Side-chain recognition between a minibinder and an Smr domain-containing protein

The target, an Smr domain-containing protein from Eubacteriales (possibly one domain of it): MINRMDRVKRYGLDLSVDIHGMRAYAARCLLVQLLPLAARDRDAKVLIVIHGFHSGTVLRDMVRKELKSPFIKERRPGMTDGQTILVLNKKKQGPYL

The starting minibinder, 63 residues long: DIDDLFYKAYQADSEEELRKILEELEEILLKEASEDDSEEVKEMMRDFFEEFLEWIRERREQQ

Predicted complex (target, then binder):
Amino acid sequence: MINRMDRVKRYGLDLSVDIHGMRAYAARCLLVQLLPLAARDRDAKVLIVIHGFHSGTVLRDMVRKELKSPFIKERRPGMTDGQTILVLNKKKQGPYL
Amino acid sequence: DIDDLFYKAYQADSEEELRKILEELEEILLKEASEDDSEEVKEMMRDFFEEFLEWIRERREQQ
């Protein structure tokens, strides 16, 4: 699961990742791996997480309420209930926080 | 708390500290994962260790 970077795509200047259908622990681990990479990306200001909501809210709640990372500056609902926007903390690069 | 441990791993200053944190994370994740996923969890922890170690190295090189 942590090698699921094929789920990551450029979205304009920003990045998106599609975690729908993943088990919550696997999605969490993918996001933990992805967030520092997204924060180091020169162009991206947000990471758009596509998690869905029709079959349950476990992934949405994990992304919106549970996940902790120094690379997340702010969390915003996306345009639909199936998306969350993670505003990247561009001043947090690597483990020197 | 698993999220707190990942947060601490981002801030680890040494290989020894990082290894201890990731060993605790692996233990927790193996208890939560199904038997079919256990090898994936172990591979994931190995990948995390290498990624976080690279971040320690990058910080040291920026000094």

The site centered on the target's helical stretch from Tyr25 to Arg40 and its loop from Leu67 to Phe71, with contributions from both chain ends. It combined nonpolar residues, such as Cys29, Val32 and Pro36, with the positive charges of Arg23, Arg28, Arg40 and Lys68. The binder faced it with its first and third helices. All structures and effects on binding described here came from computation, not experiment.

1. The p.Asp1Ile/p.Asp4Gly variant was predicted to bind more weakly than the starting design, which remained the working design. Both binder aspartates, one in the opening loop and one in the first helix, had formed salt bridges with target Lys68. The variant could not be placed reliably on the target. Lost charge pairing was a plausible cause, although glycine could also have loosened the helix.

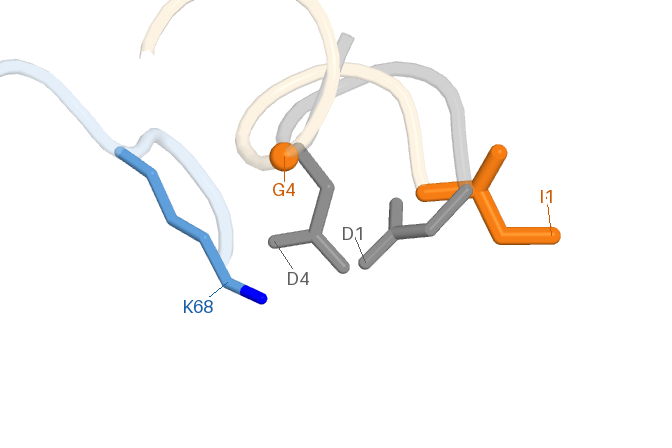
The p.Asp1Ile/p.Asp4Gly changes overlaid on the earlier pose near target Lys68, with old side chains gray, new ones orange and target residues blue. Here and below, any dashes link polar atoms that lie close in one sampled model; the text goes by what most predictions agree on, which may be fewer bonds.

2. Relative to the working design, p.Tyr10Glu/p.Asp37Glu made a poorer predicted binder and was set aside. In the first helix, Tyr10 had hydrogen-bonded to the backbone of target Val32 and lain against Val32, Pro36, Ser69, Pro70 and Phe71. In the third, Asp37 had engaged target Arg23 and Tyr25. No dependable arrangement emerged for the variant. A carboxylate probably suited the tyrosine's largely nonpolar surroundings badly, but the two changes were not separated.

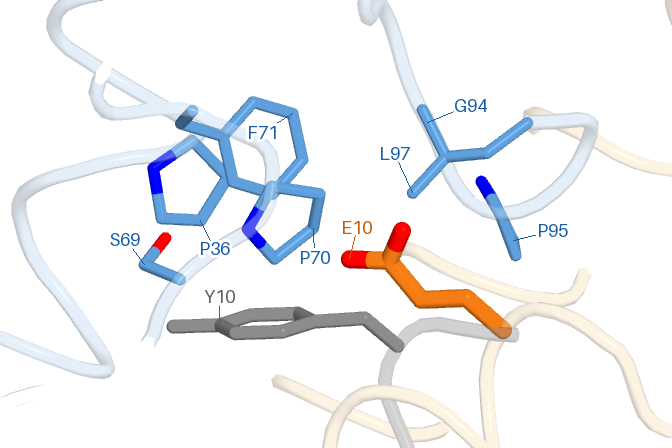
The p.Tyr10Glu change overlaid on the earlier pose, among target Pro36, Ser69, Pro70 and Phe71.

3. Taken on its own, p.Tyr7Arg appeared to disfavor modelled binding and was not kept. This first-helix tyrosine had rested against target Lys68, Ser69 and Pro70; with arginine, the binder's position became uncertain. The change may have removed a useful flat surface while bringing positive charge near the target lysine.

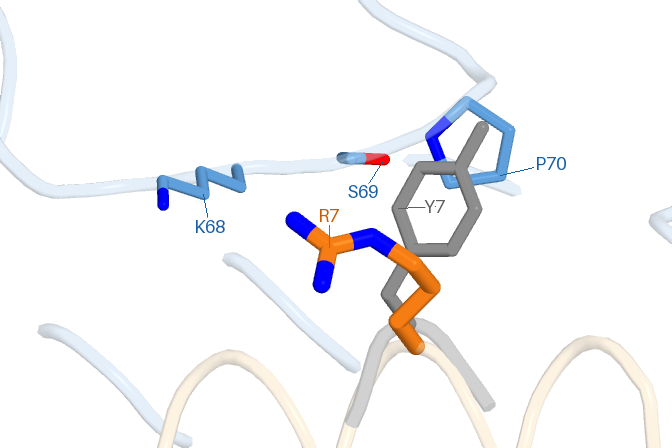
The p.Tyr7Arg change beside target Lys68, Ser69 and Pro70.

4. The prediction for p.Phe6Met/p.Trp55Leu/p.Arg59Trp was weakened binding, so the working design stood. First-helix Phe6 had covered target Cys29 and Val32. In the third helix, Trp55 had touched target Pro36, Arg40 and Gly94, and Arg59 had touched target Pro95. Without a trustworthy model of the new complex, the loss could not be traced to any one change.

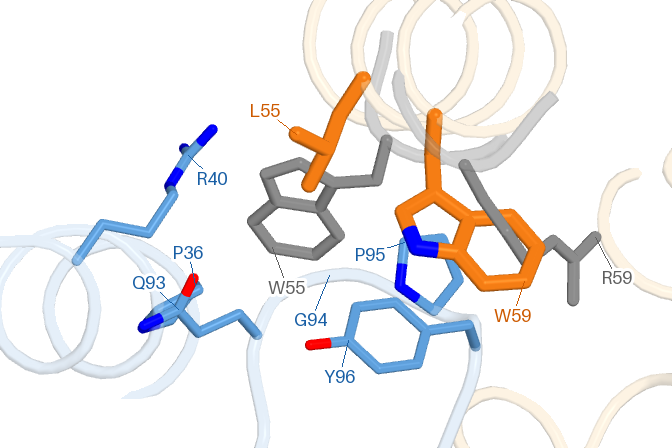
The p.Trp55Leu/p.Arg59Trp changes overlaid on the earlier pose, near target Pro36, Arg40, Gly94 and Pro95.

5. For the p.Asp1Trp/p.Asp37Gln variant, computed binding was weaker than that of the working design, and it was dropped. Binder Asp1 had paired with target Lys68, and binder Asp37 with target Arg23. The new contacts were unresolved, but neither neutral replacement could form a salt bridge, which may explain the decline.

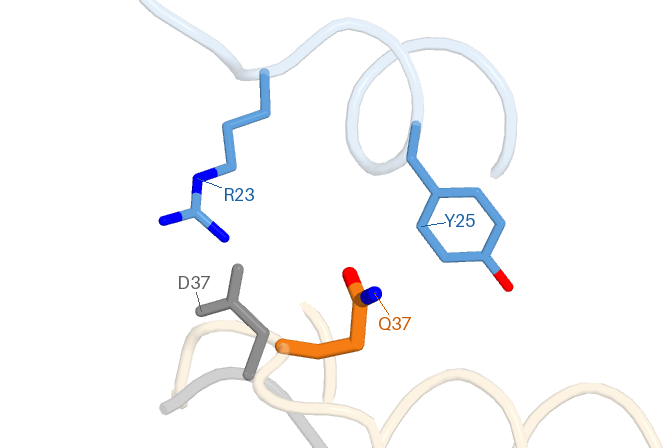
The p.Asp37Gln change beside target Arg23 and Tyr25.

6. Relative to the working design, p.Met44Val/p.Trp55Phe made a far better predicted binder, and both third-helix changes were carried forward. Val44 kept the methionine's contacts with target Ile2 and Cys29. Phe55 stayed on target Pro36 and met Phe71 in place of Arg40 and Gly94, while binder Asp3 gained contact with target Glu66. The smaller hydrophobic side chains may have seated the helix more snugly, though neither could be credited individually.

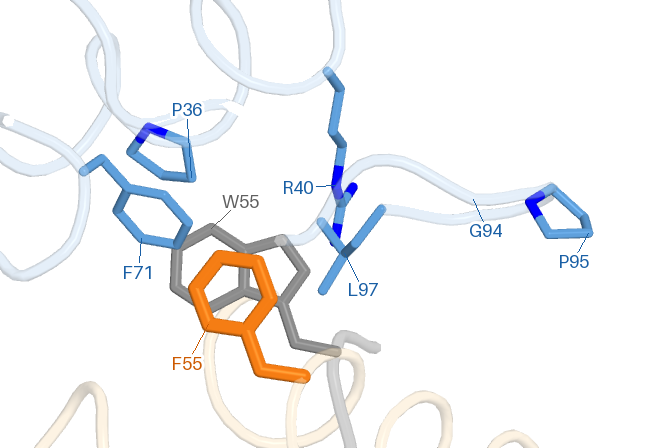
The p.Trp55Phe change among target Pro36, Arg40, Phe71 and Gly94.

7. By itself, p.Tyr10Trp appeared to disfavor computed binding, and tyrosine was retained. Tryptophan still touched target Pro36, Pro70 and Phe71, but lost Ser69 and the hydrogen bond to the Val32 backbone. Binder Phe55 also left target Pro36, although binder Asp3 gained target Leu67. An aromatic ring alone seemed insufficient: tyrosine's size and hydroxyl probably both mattered.

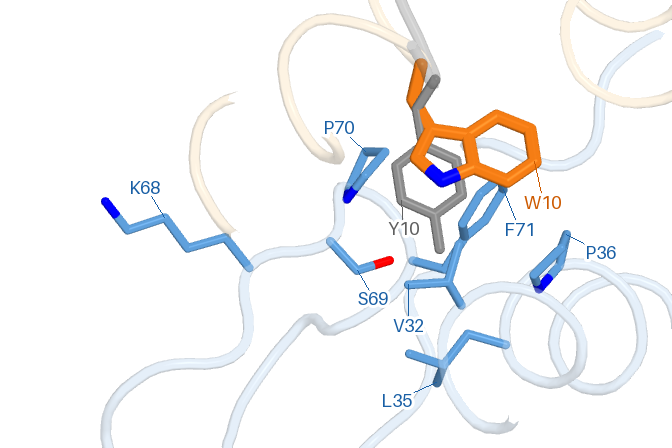
The p.Tyr10Trp change among target Val32, Pro36, Ser69, Pro70 and Phe71.

8. The p.Glu51Ser change was predicted to strengthen binding and entered the working design. The third-helix glutamate had only grazed target Pro36 and Leu37, whereas serine lay against Gln33. The binder shifted, bringing its Phe6 against target Arg28 and Cys29 and letting its Tyr10 hydrogen-bond to target Ser69. In exchange, binder Leu29 left target Cys29, and target Tyr25 lost its contact with binder Ala33 and its hydrogen bond to binder Asp37. Removing a long, charged side chain beside nonpolar residues may have permitted a better overall fit.

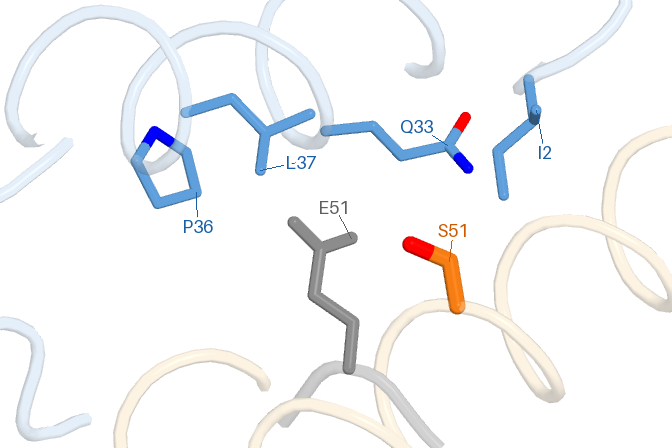
The p.Glu51Ser change near target Ile2, Gln33, Pro36 and Leu37.

9. The p.Tyr10Ala/p.Leu29Pro/p.Phe48Val variant had far weaker predicted binding than the working design and was discarded. Besides Tyr10's hydrogen bonds and packing, the binder had used second-helix Leu29 against target Tyr25 and third-helix Phe48 against target Cys29, Val32 and Gln33. No reliable complex was obtained. Two lost rings and a helix-breaking proline were all plausible contributors.

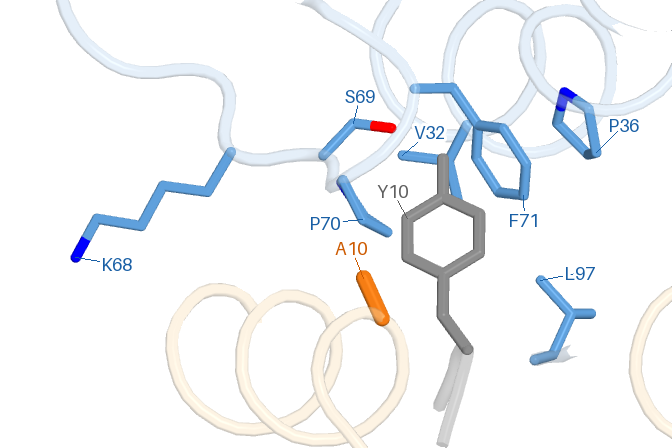
The p.Tyr10Ala change overlaid on the earlier pose, among target Val32, Pro36, Ser69, Pro70 and Phe71.

10. Compared with the working design, p.Asp37Tyr gave a far poorer modelled binder and was rejected. The aspartate had formed a salt bridge with target Arg23 and leaned on Tyr25; tyrosine left the binding geometry undetermined. A short acidic side chain seemed best suited here, consistent with the earlier glutamate and glutamine variants, although those carried other changes too.

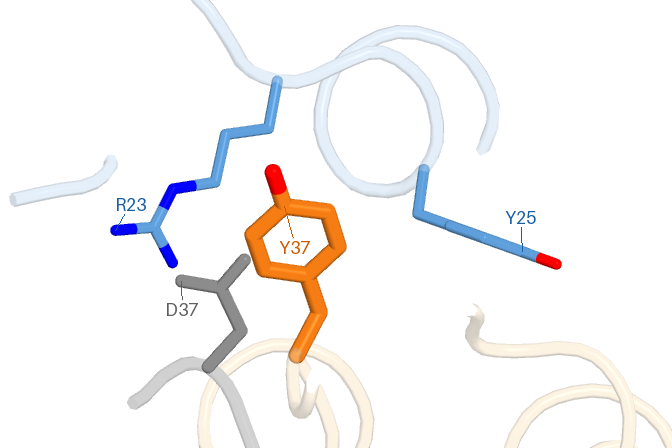
The p.Asp37Tyr change beside target Arg23 and Tyr25.

11. Taken alone, p.Asp1Glu appeared to disfavor predicted binding and was not adopted. Aspartate had paired with target Lys68, but glutamate found no lasting partner, and a new contact between binder Arg59 and target Pro95 did not compensate. Since charge was conserved, the extra methylene probably made the carboxylate harder to position.

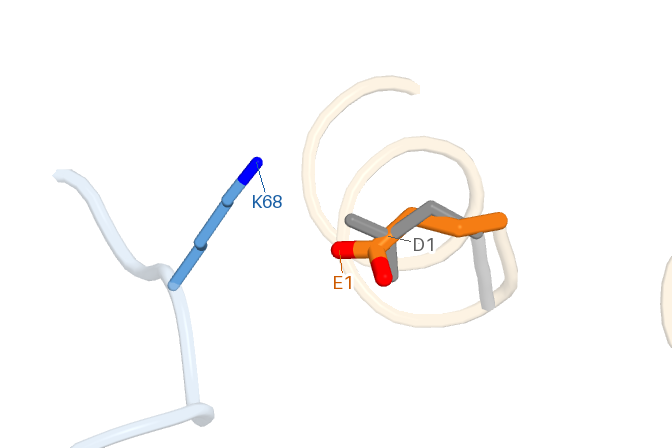
The p.Asp1Glu change beside target Lys68.

12. The p.Glu40Gln change was expected to weaken binding, so glutamate stayed. By this stage, third-helix Glu40 formed a salt bridge with target Arg4 and both touched and hydrogen-bonded to Tyr25. Glutamine preserved the Tyr25 interactions but not the salt bridge, and binder Asp37 lost contact with that tyrosine. The similar shapes of the two side chains pointed to charge as the important difference.

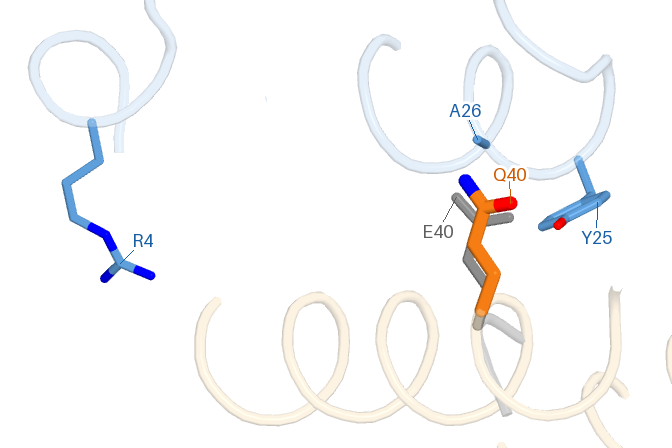
The p.Glu40Gln change near target Arg4, Tyr25 and Ala26.

13. For p.Val44Met/p.Asp47Tyr/p.Phe48Leu, computed binding was far weaker than that of the working design, and none of these changes was kept. Along the binder's third helix, Val44 had touched target Met1 and Cys29, Asp47 had hydrogen-bonded to the target Met1 backbone, and Phe48 had covered target Cys29, Val32 and Gln33. The variant had no credible placement. Crowding, a lost hydrogen bond or reduced aromatic packing could each have contributed.

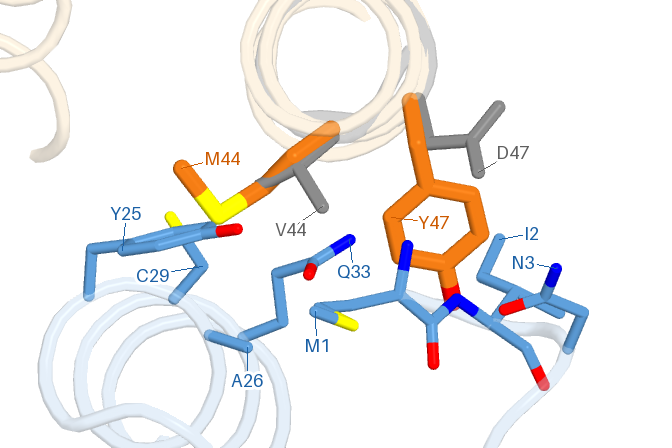
The p.Val44Met/p.Asp47Tyr changes overlaid on the earlier pose, near target Met1, Ile2, Asn3 and Cys29.

14. Relative to the working design, p.Glu40Tyr made a far poorer predicted binder and was set aside. The ring lay against target Tyr25 and Ala26, but both the Arg4 salt bridge and the Tyr25 hydrogen bond disappeared. Glutamine had kept that hydrogen bond and cost less, suggesting that packing could not replace polar interactions here.

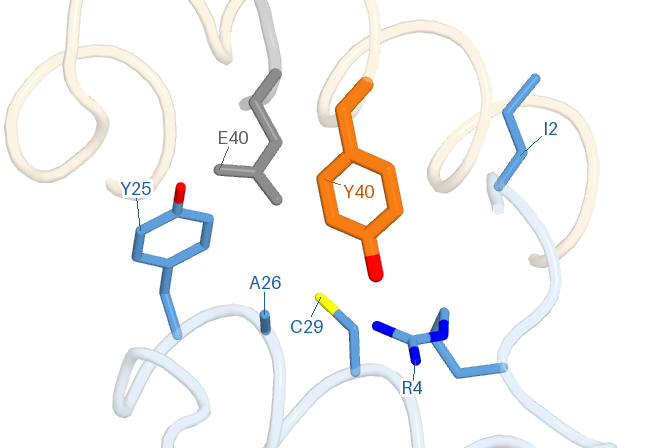
The p.Glu40Tyr change near target Arg4, Tyr25 and Ala26.

15. Taken together, p.Ala12Val/p.Val41Ile/p.Ser51Thr appeared to favor modelled binding, and all were carried forward. Binder loop position 12 made no persistent target contact with either residue, and third-helix Ile41 touched target Tyr25 as valine had. Thr51 stayed against target Gln33 and added hydrogen bonds to it and to the backbone of target Met1 and Ile2. Binder Asp4 lost its packing against target Lys68. The new hydrogen bonds offered the most visible explanation, but threonine was not tested alone.

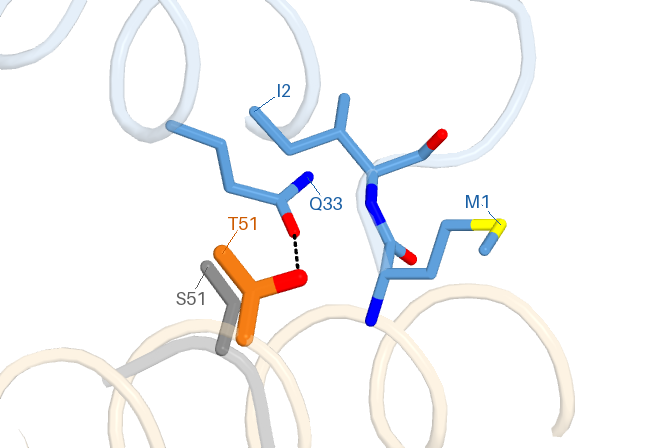
The p.Ser51Thr change beside target Met1, Ile2 and Gln33.

16. The prediction for p.Val44Thr/p.Asp47Ser/p.Arg59Tyr was greatly weakened binding, and the working design stood. Binder Val44 had touched target Cys29, and binder Asp47 had hydrogen-bonded to target Asn3; neither replacement held a stable contact. Position 59 moved from target Pro95 and Tyr96 to Phe71. The binder shifted, gaining contacts with target Lys68, Tyr25 and Ile2, but its Phe6 left target Arg28 and Cys29, and its Tyr10 lost the hydrogen bond to target Ser69. Changes in the third helix thus seemed to unsettle the first.

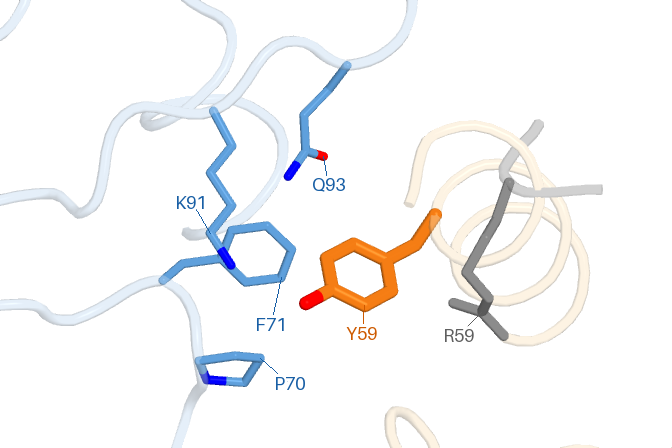
The p.Arg59Tyr change near target Pro70, Phe71, Lys91 and Gln93, with the old binder overlaid on the new pose.

The best design combined p.Ala12Val/p.Val41Ile/p.Met44Val/p.Glu51Thr/p.Trp55Phe. It was predicted to bind far better than the starting design, and its interface was modelled with confidence.

Its sequence: DIDDLFYKAYQVDSEEELRKILEELEEILLKEASEDDSEEIKEVMRDFFETFLEFIRERREQQ

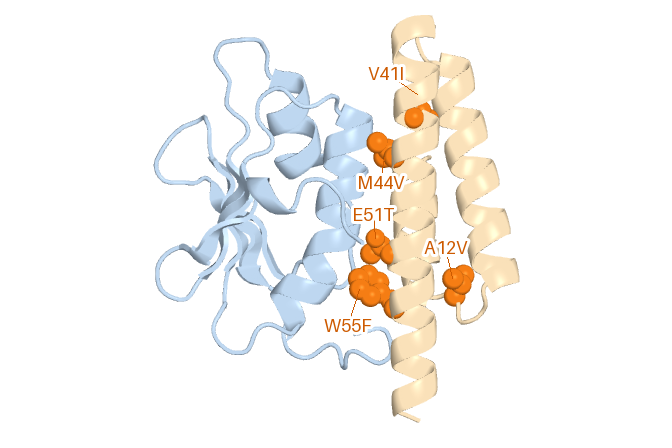
The final complex, with the target pale blue, the binder pale orange and side chains that differ from the start shown as orange spheres.

The predictions favored an aromatic binding face with closely specified side-chain sizes. Single changes supported tyrosine at binder position 7, against the target's Lys68 to Pro70 loop, and at position 10, where it joined packing to hydrogen bonding. Phenylalanines at 6, 48, 52 and 55 covered the target helix from Arg28 to Leu37, alongside a compact valine at 44, though their support came only from contacts or combined changes. Position 51 favored a small hydroxyl-bearing residue near target Gln33.

Around this face, the predictions favored well-placed acids: binder Asp1 for target Lys68, Asp37 for target Arg23, and Glu40 beside target Tyr25, although its salt bridge with target Arg4 was not evident in the final model. Binder Asp3, Asp4 and Glu58 supplied further salt bridges, and Asp47 a hydrogen bond. The changes to avoid, on this computed evidence, were removing the charge at 1, 37 or 40, lengthening Asp1, putting a bulky ring at 37 or 40, and replacing either interface tyrosine.